# Mutating a minibinder against the IS66 accessory protein TnpB

The binder covers a patch of TnpB, a bacterial accessory protein of IS66 family insertion sequences, that runs from the N-terminal loop to a helical stretch near the C-terminus. Hydrophobic side chains lie there among polar and charged groups. The binder has 69 residues and presents its first two helices to this surface.

Target sequence: MIGLSGIKRFYLYRSSVDMRKSFRGLCGIVNNELKRDPMNGDGYVFINKRRTLIKILVWDRTGYLIYYKRLERGTIEIPATGSNQLSISTLVMMLEGIKLTTIQHRKRYKSGVGIRA

Starting binder sequence: QSLKEIEREFKEIVKEAEGYSPEIQSKVLAVLDILSEVRQASEDKDKKSYRRFVRSFMREYRKLKKELQ

In silico complex, binder last:
Amino acid sequence: MIGLSGIKRFYLYRSSVDMRKSFRGLCGIVNNELKRDPMNGDGYVFINKRRTLIKILVWDRTGYLIYYKRLERGTIEIPATGSNQLSISTLVMMLEGIKLTTIQHRKRYKSGVGIRA
Amino acid sequence: QSLKEIEREFKEIVKEAEGYSPEIQSKVLAVLDILSEVRQASEDKDKKSYRRFVRSFMREYRKLKKELQ
């Protein structure tokens, strides 16, 4: 079970991470590098140097969970610039190995209104 | 409907959702959860589960597609 639906915010650690790091090691990065609380229910995203492995750390009220995925095709693209917060669509493109440079980011000023097509 | 077609449709809806509100984008995660079940049923060669999960995927995909109009 993936269990990602329901997490509202995702934050990316942009430096590569050794996937052997334990829960304590990843929580340390969240505290010390991202300056955030690893127990706040947000998802924290870590990627290995080869960009083939992704971990998402989340606190679910009773403990830490790690969503861990290996891409068998392609590599994970990291957004070139921006805040550490990932949009959910960007995260899903990363998880699915979709190239971020092939996407035109169009602003939708009237979500669900007047843009019908 | 083949797994490759379902994955292609999913990739397109993910790209379309990028400009929308975080709430609409979060429905993409729900569809991804179903796609994972489709993939598992395909790998297991479980035709009954595959048809059921594909049906669920298409239902949620169509709902999301309407919200992106």
């Amino acid at each position: 079970m993936i269990g990602l639906s329901g997490i509202k915010r995702f934050y990316l650690y942009r430096s590569s991470v050794d996937m052997r790091k334990s829960f304590r090691g990843l929580c340390g990065i969240v505290n010390n590098e991202l300056k955030r609380d690893p127990m706040n229910g947000d998802g924290y995203v870590f990627i290995n140097k080869r960009r083939t492995l992704i971990k998402i750390l989340v606190w679910d009220r009773t403990g830490y969970l790690i969503y861990y995925k290996r891409l068998e095709r392609g590599t994970i693209e990291i957004p070139a610039t921006g805040s550490n917060q990932l949009s959910i669509s960007t995260l899903v493109m990363m998880l699915e190995g979709i190239k971020l440079t092939t996407i035109q980011h169009r602003k939708r000023y009237k979500s669900g209104v007047g843009i019908r097509a | 409907q083949s797994l490759k077609e379902i994955e292609r449709e999913f990739k397109e809806i993910v790209k379309e959702a990028e400009g929308y509100s975080p709430e609409i984008q979060s429905k993409v995660l729900a569809v991804l959860d179903i796609l994972s079940e489709v993939r598992q049923a395909s790998e297991d060669k479980d035709k009954k589960s595959y048809r059921r999960f594909v049906r669920s995927f298409m239902r949620e995909y169509r709902k999301l597609k309407k919200e992106l109009q």

All structures and binding effects here are computed, and none has been tested experimentally. Each trial mutates the best binder so far, called the reference.

## Trial 1: serine 36 to aspartate

What does a negative charge do at this position in the binder's second helix?

Result: The mutation is predicted to improve binding, and Asp36 is carried forward.

Ser36 has no stable contact, whereas Asp36 grazes the target's Tyr67. The binder's Asp33 also gains a hydrogen bond to the backbone of target Ser5, so the benefit may be partly indirect.

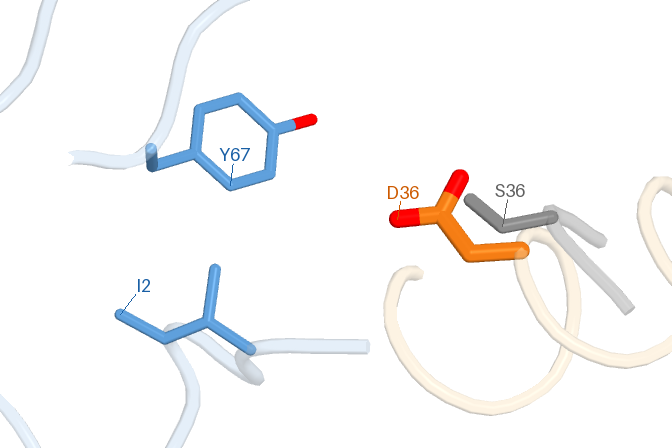
Serine 36 to aspartate near target Ile2 and Tyr67, with the old side chain gray, the new one orange and target residues blue. Dashes in these pictures mark polar contacts in a single prediction; a bond that most other predictions lack is treated as absent in the text.

## Trial 2: phenylalanine 10 to leucine, alanine 30 to glutamate

How does the binder take a smaller hydrophobe in the first helix and an acid in the second?

Result: The pair is predicted to impair binding greatly.

In the reference, binder Phe10 rests against target Val92 and Glu96, and Ala30 brushes target Ser5. The variant cannot be placed reliably, leaving its contacts unknown. Leucine may fill the ring's space poorly, but either mutation could be responsible.

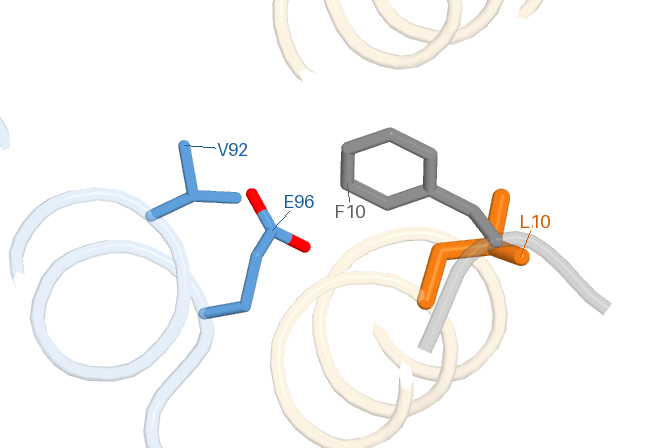
Phenylalanine 10 to leucine, overlaid on the reference pose, with target Val92 and Glu96.

## Trial 3: phenylalanine 10 to leucine, serine 26 to glutamine

What if Leu10 comes with a longer polar side chain in the second helix?

Result: Again, the changes are predicted to impair binding severely.

Ser26 only skims target Ile88, and no dependable pose shows what glutamine does. Suspicion falls on the shared loss of the binder's Phe10 ring, although that mutation is not isolated.

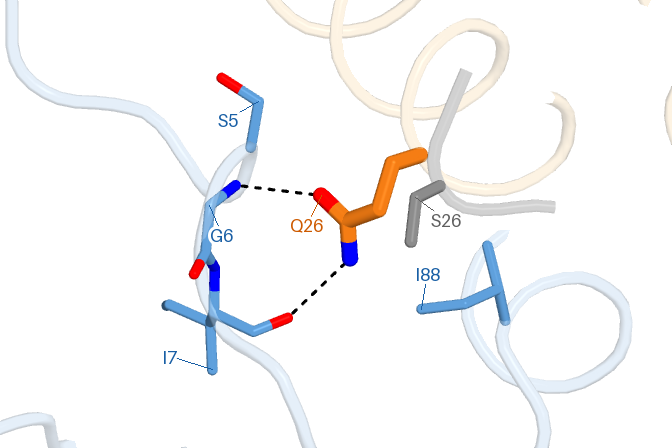
Serine 26 to glutamine with target Ser5, Gly6, Ile7 and Ile88.

## Trial 4: alanine 17 to glutamine, alanine 30 to leucine

Is there room to enlarge an alanine in each helix?

Result: Doing so is predicted to impair binding heavily.

Binder Ala17 lightly touches target Ser89, as Ala30 does target Ser5. Larger groups might crowd the interface, but the variant's placement is too uncertain to tell.

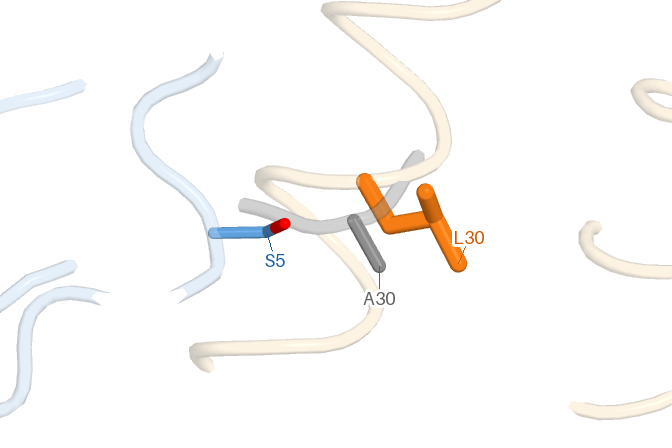
Alanine 30 to leucine, overlaid on the reference pose, with target Ser5.

## Trial 5: alanine 30 to glutamine, glutamine 40 to isoleucine

What comes of adding an amide and a hydrophobe along the second helix?

Result: This combination is predicted to impair binding sharply.

Binder Ala30 and Gln40 sit at the fringes of target Ser5 and Met1, respectively. Isoleucine could in principle suit methionine, but no credible complex emerges, and those light contacts do not explain the loss.

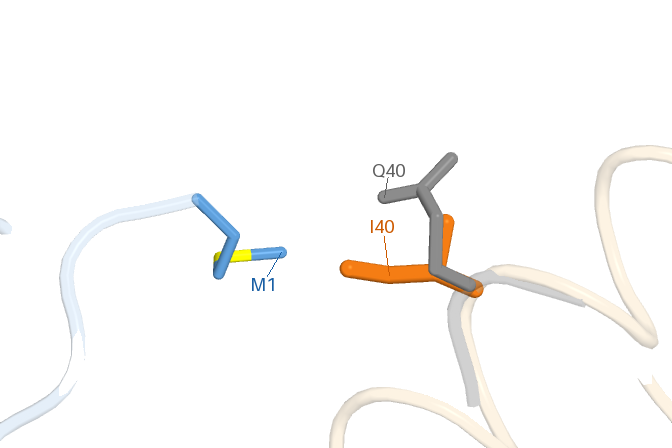
Glutamine 40 to isoleucine, overlaid on the reference pose, with target Met1.

## Trial 6: tyrosine 20 to lysine, valine 28 to leucine

How do a loop lysine and a longer hydrophobe in the second helix fare?

Result: Predicted binding is essentially unchanged, and the reference stays.

Lys20 loses tyrosine's faint contact with target Arg108. Leu28 lies against target Ser89, where valine meets Val92. The binder shifts: its Gln25 gains packing on Ser89, while its Lys15 leaves target Ile103 and its Glu18 leaves target Ser87 and Ser89.

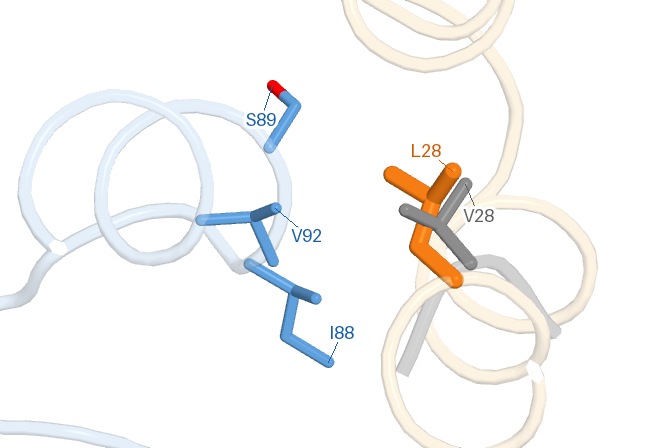
Valine 28 to leucine with target Ile88, Ser89 and Val92.

## Trial 7: lysine 15 to isoleucine

What happens when this first-helix lysine becomes purely hydrophobic?

Result: In this background, the mutation is predicted to impair binding greatly.

Binder Lys15 lies against target Ile98 and Ile103, so isoleucine looks chemically reasonable. Yet the variant has no trustworthy pose, and the reference contacts offer no clear reason.

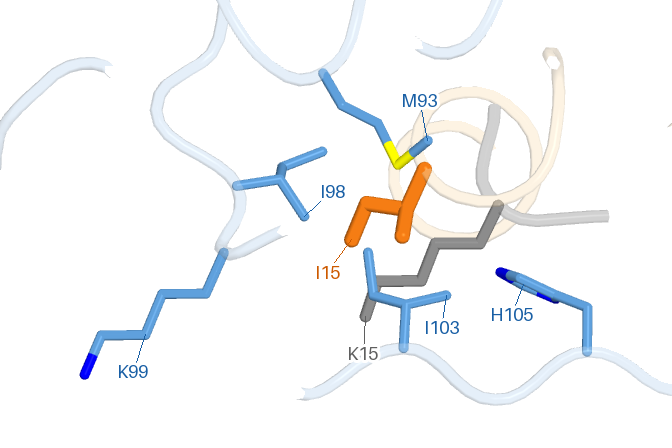
Lysine 15 to isoleucine, overlaid on the reference pose, with target Met93, Ile98, Lys99, Ile103 and His105.

## Trial 8: phenylalanine 10 to proline, lysine 15 to leucine

How does the first helix respond to proline and leucine together?

Result: They are predicted to impair binding severely.

The binder's Phe10 and Lys15 pack along the target from Val92 to Ile103, and the variant finds no convincing position. Proline removes the aromatic ring and tends to break helices, a plausible cause, though Leu15 may contribute.

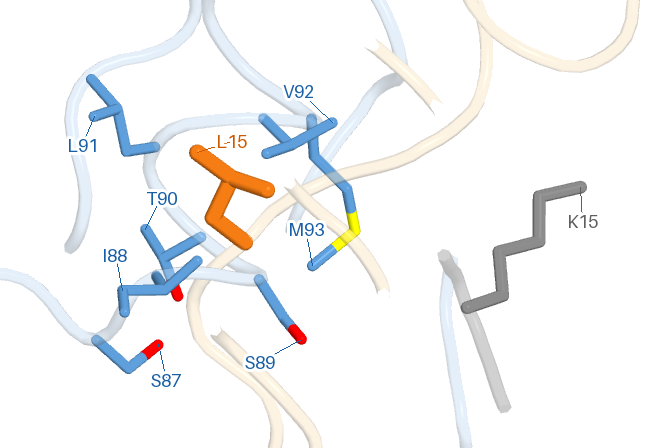
Lysine 15 to leucine, overlaid on the reference pose, with target residues Ser87 through Met93.

## Trial 9: leucine 29 to phenylalanine, alanine 30 to threonine

What does extra bulk do in the middle of the second helix?

Result: It is predicted to impair binding by a wide margin.

Binder Leu29 nestles among the target's Leu4, Ser5, Phe10 and Ile88, a site that may demand leucine's shape. The variant's pose is unreliable. Every replacement of binder Ala30, next to target Ser5, has fared badly, but always alongside another mutation.

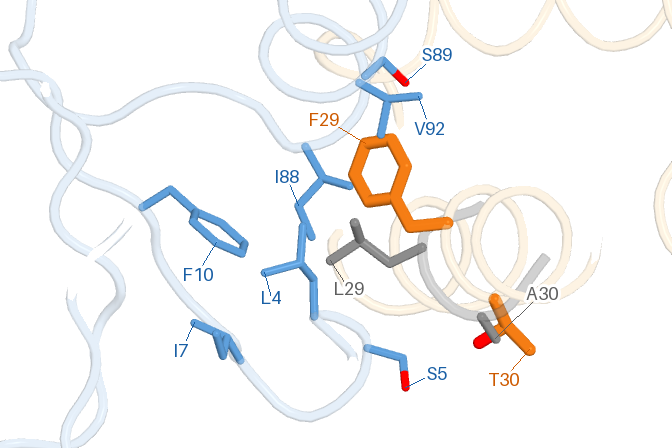
Leucine 29 to phenylalanine and alanine 30 to threonine, overlaid on the reference pose, with target residues including Leu4, Ser5, Phe10 and Ile88.

## Trial 10: aspartate 36 to glycine, glutamine 40 to tyrosine

What follows from removing one side chain and enlarging another a turn away?

Result: The exchange is predicted to impair binding.

Gly36 grazes target Met1 instead of Tyr67, and Tyr40 loses glutamine's light touch on Met1. Binder Val14 and Tyr20 gain packing on target Ser89 and Arg108, respectively, apparently without compensating. Glycine may also loosen the helix.

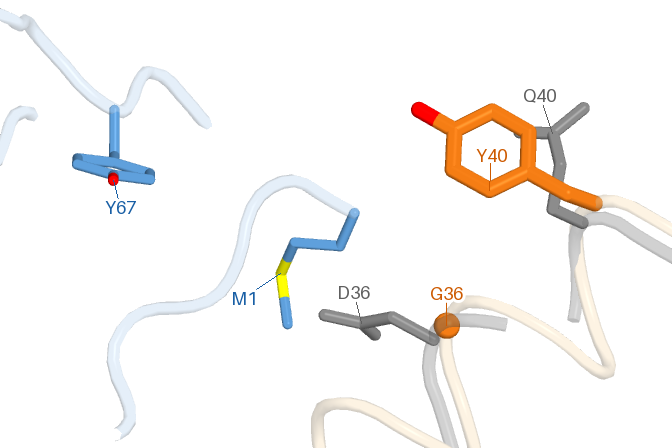
Aspartate 36 to glycine and glutamine 40 to tyrosine with target Met1 and Tyr67.

## Trial 11: leucine 29 to methionine, aspartate 33 to tyrosine

How do a flexible chain and an aromatic ring suit the target's N-terminal loop?

Result: Together they are predicted to impair binding drastically.

Beside Leu29's hydrophobic site, binder Asp33 hydrogen-bonds to target Ser5 and to the backbone of Leu4 and Ser5. Tyrosine is unlikely to reproduce a compact carboxylate's grip, but the variant's placement is uncertain and the two effects cannot be separated.

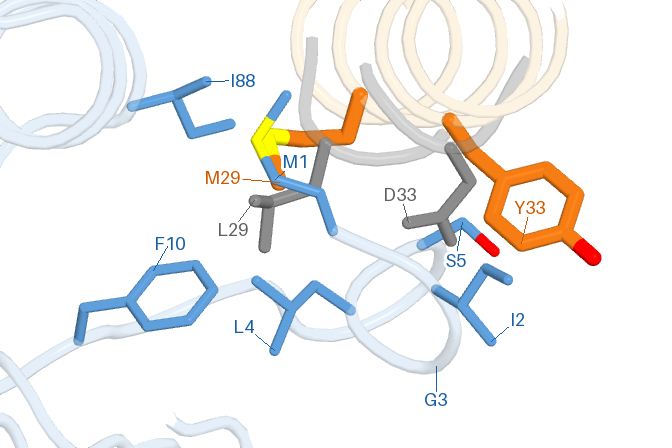
Leucine 29 to methionine and aspartate 33 to tyrosine with target Met1 through Ser5, Phe10 and Ile88.

## Trial 12: serine 26 to aspartate, aspartate 36 to serine

Does it matter where the second helix carries this acid?

Result: Moving it is predicted to impair binding.

Asp26 hydrogen-bonds to the backbone of target Gly6, and Ser36 meets target Met1 instead of Tyr67. However, binder Asp33 loses a hydrogen bond to target Ser5, and Lys15 leaves target Ile103. This fits the idea that Asp36 helps seat Asp33.

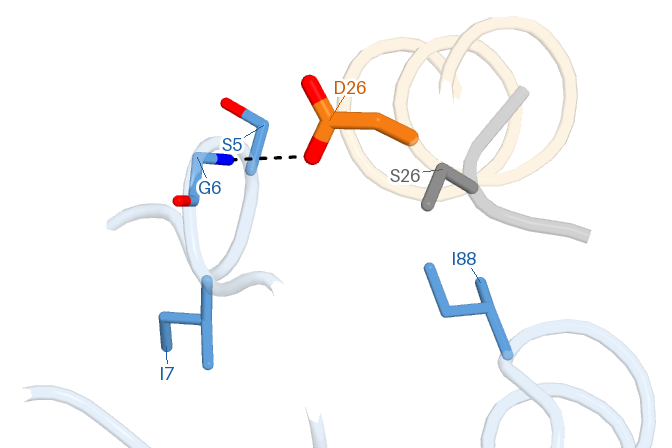
Serine 26 to aspartate with target Ser5, Gly6, Ile7 and Ile88.

## Trial 13: glutamate 9 to lysine, serine 26 to glutamine

What about a charge reversal in the first helix with an amide in the second?

Result: The pair is predicted to improve binding, and both mutations join the reference.

Binder position 9 makes no lasting contact either way. Gln26 reaches beyond serine's range to pack on target Gly6 and hydrogen-bond to the backbone of Gly6 and Ile7. That may outweigh the hydrogen bonds lost from binder Glu18 to target Ser87 and from binder Gln25 to the Ser89 backbone, though Lys9 could also contribute.

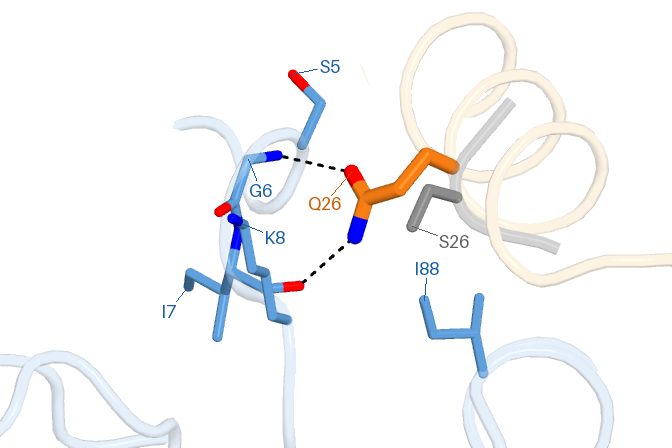
Serine 26 to glutamine with target Ser5, Gly6, Ile7, Lys8 and Ile88.

## Trial 14: leucine 32 to tyrosine

What does a ring with a hydroxyl bring to this second-helix position?

Result: Tyrosine is predicted to impair binding.

Leu32 rests on target Val92. Tyr32 keeps that contact, extends to Leu95 and Glu96, and hydrogen-bonds to Lys69 and Glu96. But binder Phe10, Lys15 and Gln40 lose their packing on target Glu96, Ile103 and Met1, respectively. The ring seems to gain at its neighbors' expense.

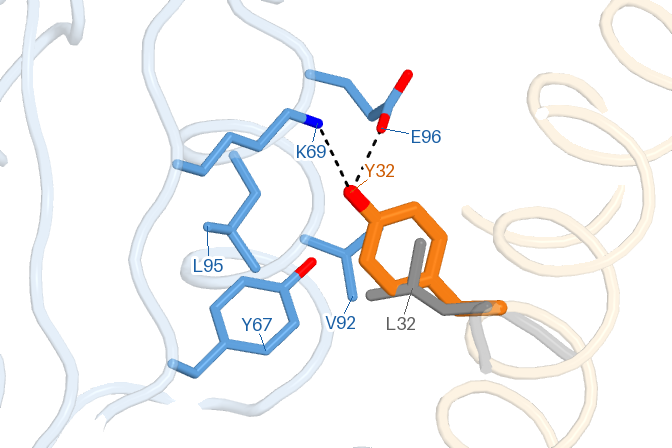
Leucine 32 to tyrosine with target Tyr67, Lys69, Val92, Leu95 and Glu96.

## Trial 15: aspartate 33 to glutamate

Does one extra methylene matter?

Result: The longer acid is predicted to impair binding.

Glu33 keeps aspartate's contacts with target Gly3, Leu4 and Ser5. Elsewhere, binder Gln25 and Leu32 gain contacts, but Asp36 loses its hydrogen bond to target Tyr67, and Lys15 and Gln26 lose packing. Keeping the same grip with a longer arm probably displaces the helix.

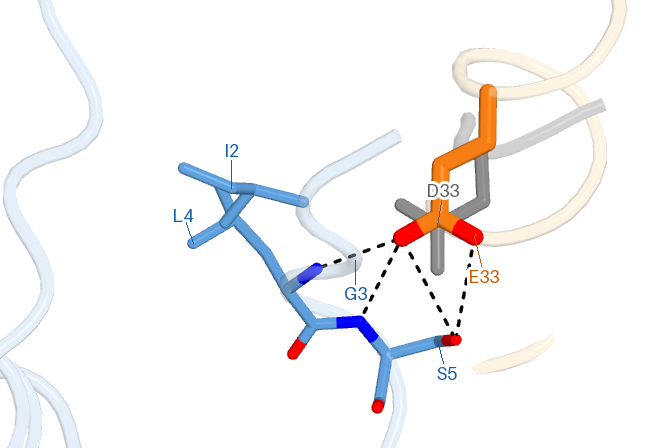
Aspartate 33 to glutamate with target Ile2, Gly3, Leu4 and Ser5.

## Trial 16: lysine 15 to isoleucine, glutamine 25 to aspartate

How does Ile15 behave in the present reference, paired with a short acid in the second helix?

Result: These mutations are predicted to improve binding, and both are kept.

Ile15 trades lysine's contact with target Ile103 for Ile98 and Thr102, whose nonpolar surfaces suit it. Asp25 retains glutamine's packing on target Ile88 and adds a hydrogen bond to Ser89, while binder Gln26 loses packing on target Gly6. Given trial 7, Ile15 appears to depend on context, perhaps on Asp25 or the mutations from trial 13.

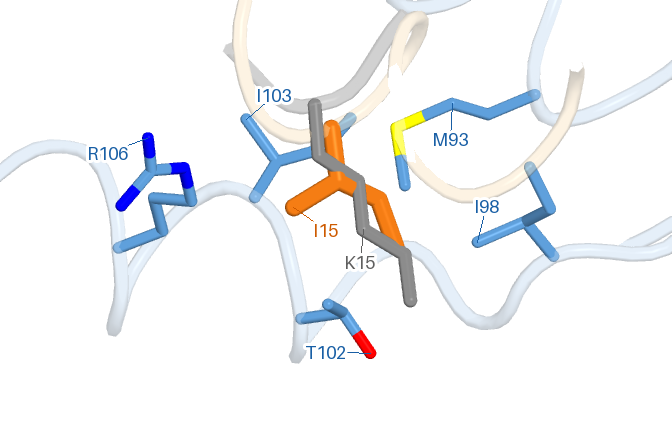
Lysine 15 to isoleucine with target Met93, Ile98, Thr102, Ile103 and Arg106.

## Trial 17: valine 28 to leucine, leucine 32 to tyrosine

What happens when both of these second-helix side chains grow?

Result: The enlargement is predicted to impair binding.

Leu28 again moves from target Val92 to Ser89. Tyr32 turns leucine's glancing contacts into firmer packing and hydrogen-bonds to target Lys69 and Glu96. Meanwhile, binder Phe10 loses Glu96, as in trial 14, and Asp25 loses its bond to target Ser89, suggesting crowding.

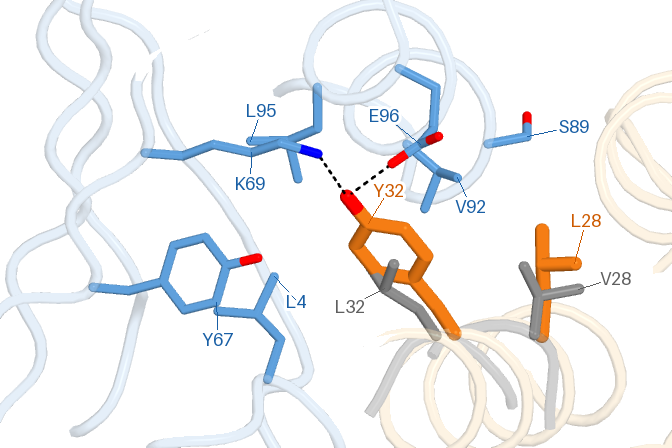
Leucine 32 to tyrosine and valine 28 to leucine with target residues including Lys69, Ser89, Val92 and Glu96.

## Trial 18: glutamine 26 to serine

What does restoring the original serine do?

Result: The reversal is predicted to impair binding greatly.

Gln26's hydrogen bonds to the backbone of target Gly6 and Ile7 give way to a faint touch on Ser5, and binder Gln40 leaves target Met1. This lone mutation isolates glutamine's value in this background, which probably lies in its reach.

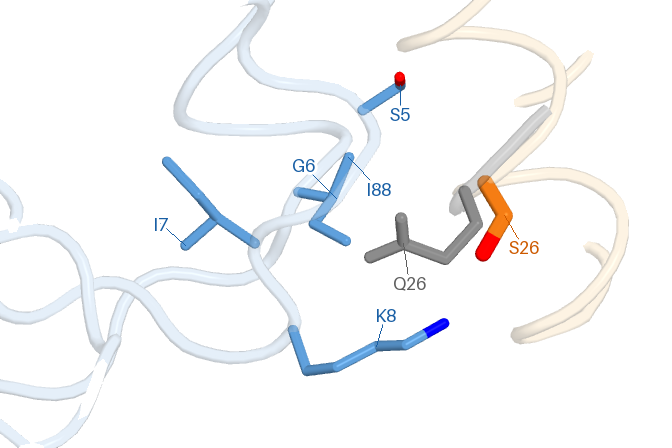
Glutamine 26 to serine with target Ser5, Gly6, Ile7, Lys8 and Ile88.

## The best design

The best binder comes from trial 16 and carries Lys9, Ile15, Asp25, Gln26 and Asp36. Its interface is modeled confidently, and it is predicted to bind far better than the starting design.

Final binder sequence: QSLKEIERKFKEIVIEAEGYSPEIDQKVLAVLDILDEVRQASEDKDKKSYRRFVRSFMREYRKLKKELQ

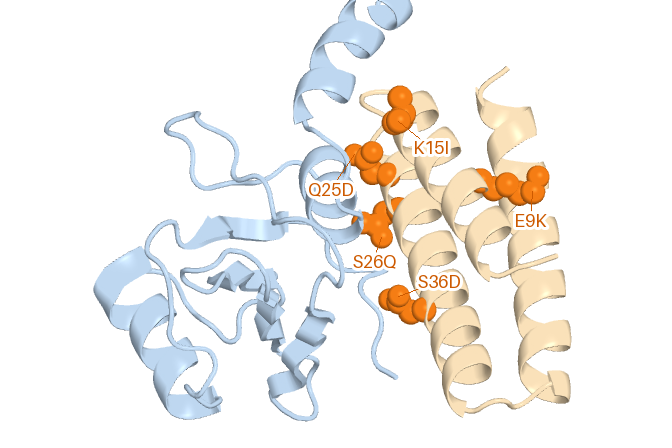
The final complex, with the target pale blue, the binder pale orange and side chains that differ from the start as orange spheres.

## What this target wants

The predictions favor fitted hydrophobes on the target's Val92, Met93 and Ile98, supplied by binder Phe10, Val14 and Val28. Binder Leu29 fills the site between target Leu4, Phe10 and Ile88. Ile15 suits target Ile98 and Thr102, but is favored only alongside the other retained mutations.

Polar groups are favored at particular lengths. Binder Gln26 and Asp33 hold the backbone of the target's N-terminal loop, while Asp25 and Asp36 hydrogen-bond to target Ser89 and Tyr67. Binder Glu18 and Arg39 form salt bridges with target Lys107 and Glu96, respectively.

The predictions argue against shortening binder Gln26, lengthening Asp33 or placing tyrosine at 32. Replacing binder Phe10, Leu29 or Ala30 also looks risky, although that evidence comes only from paired mutations. Throughout, they favor new contacts that leave the rest of the interface seated.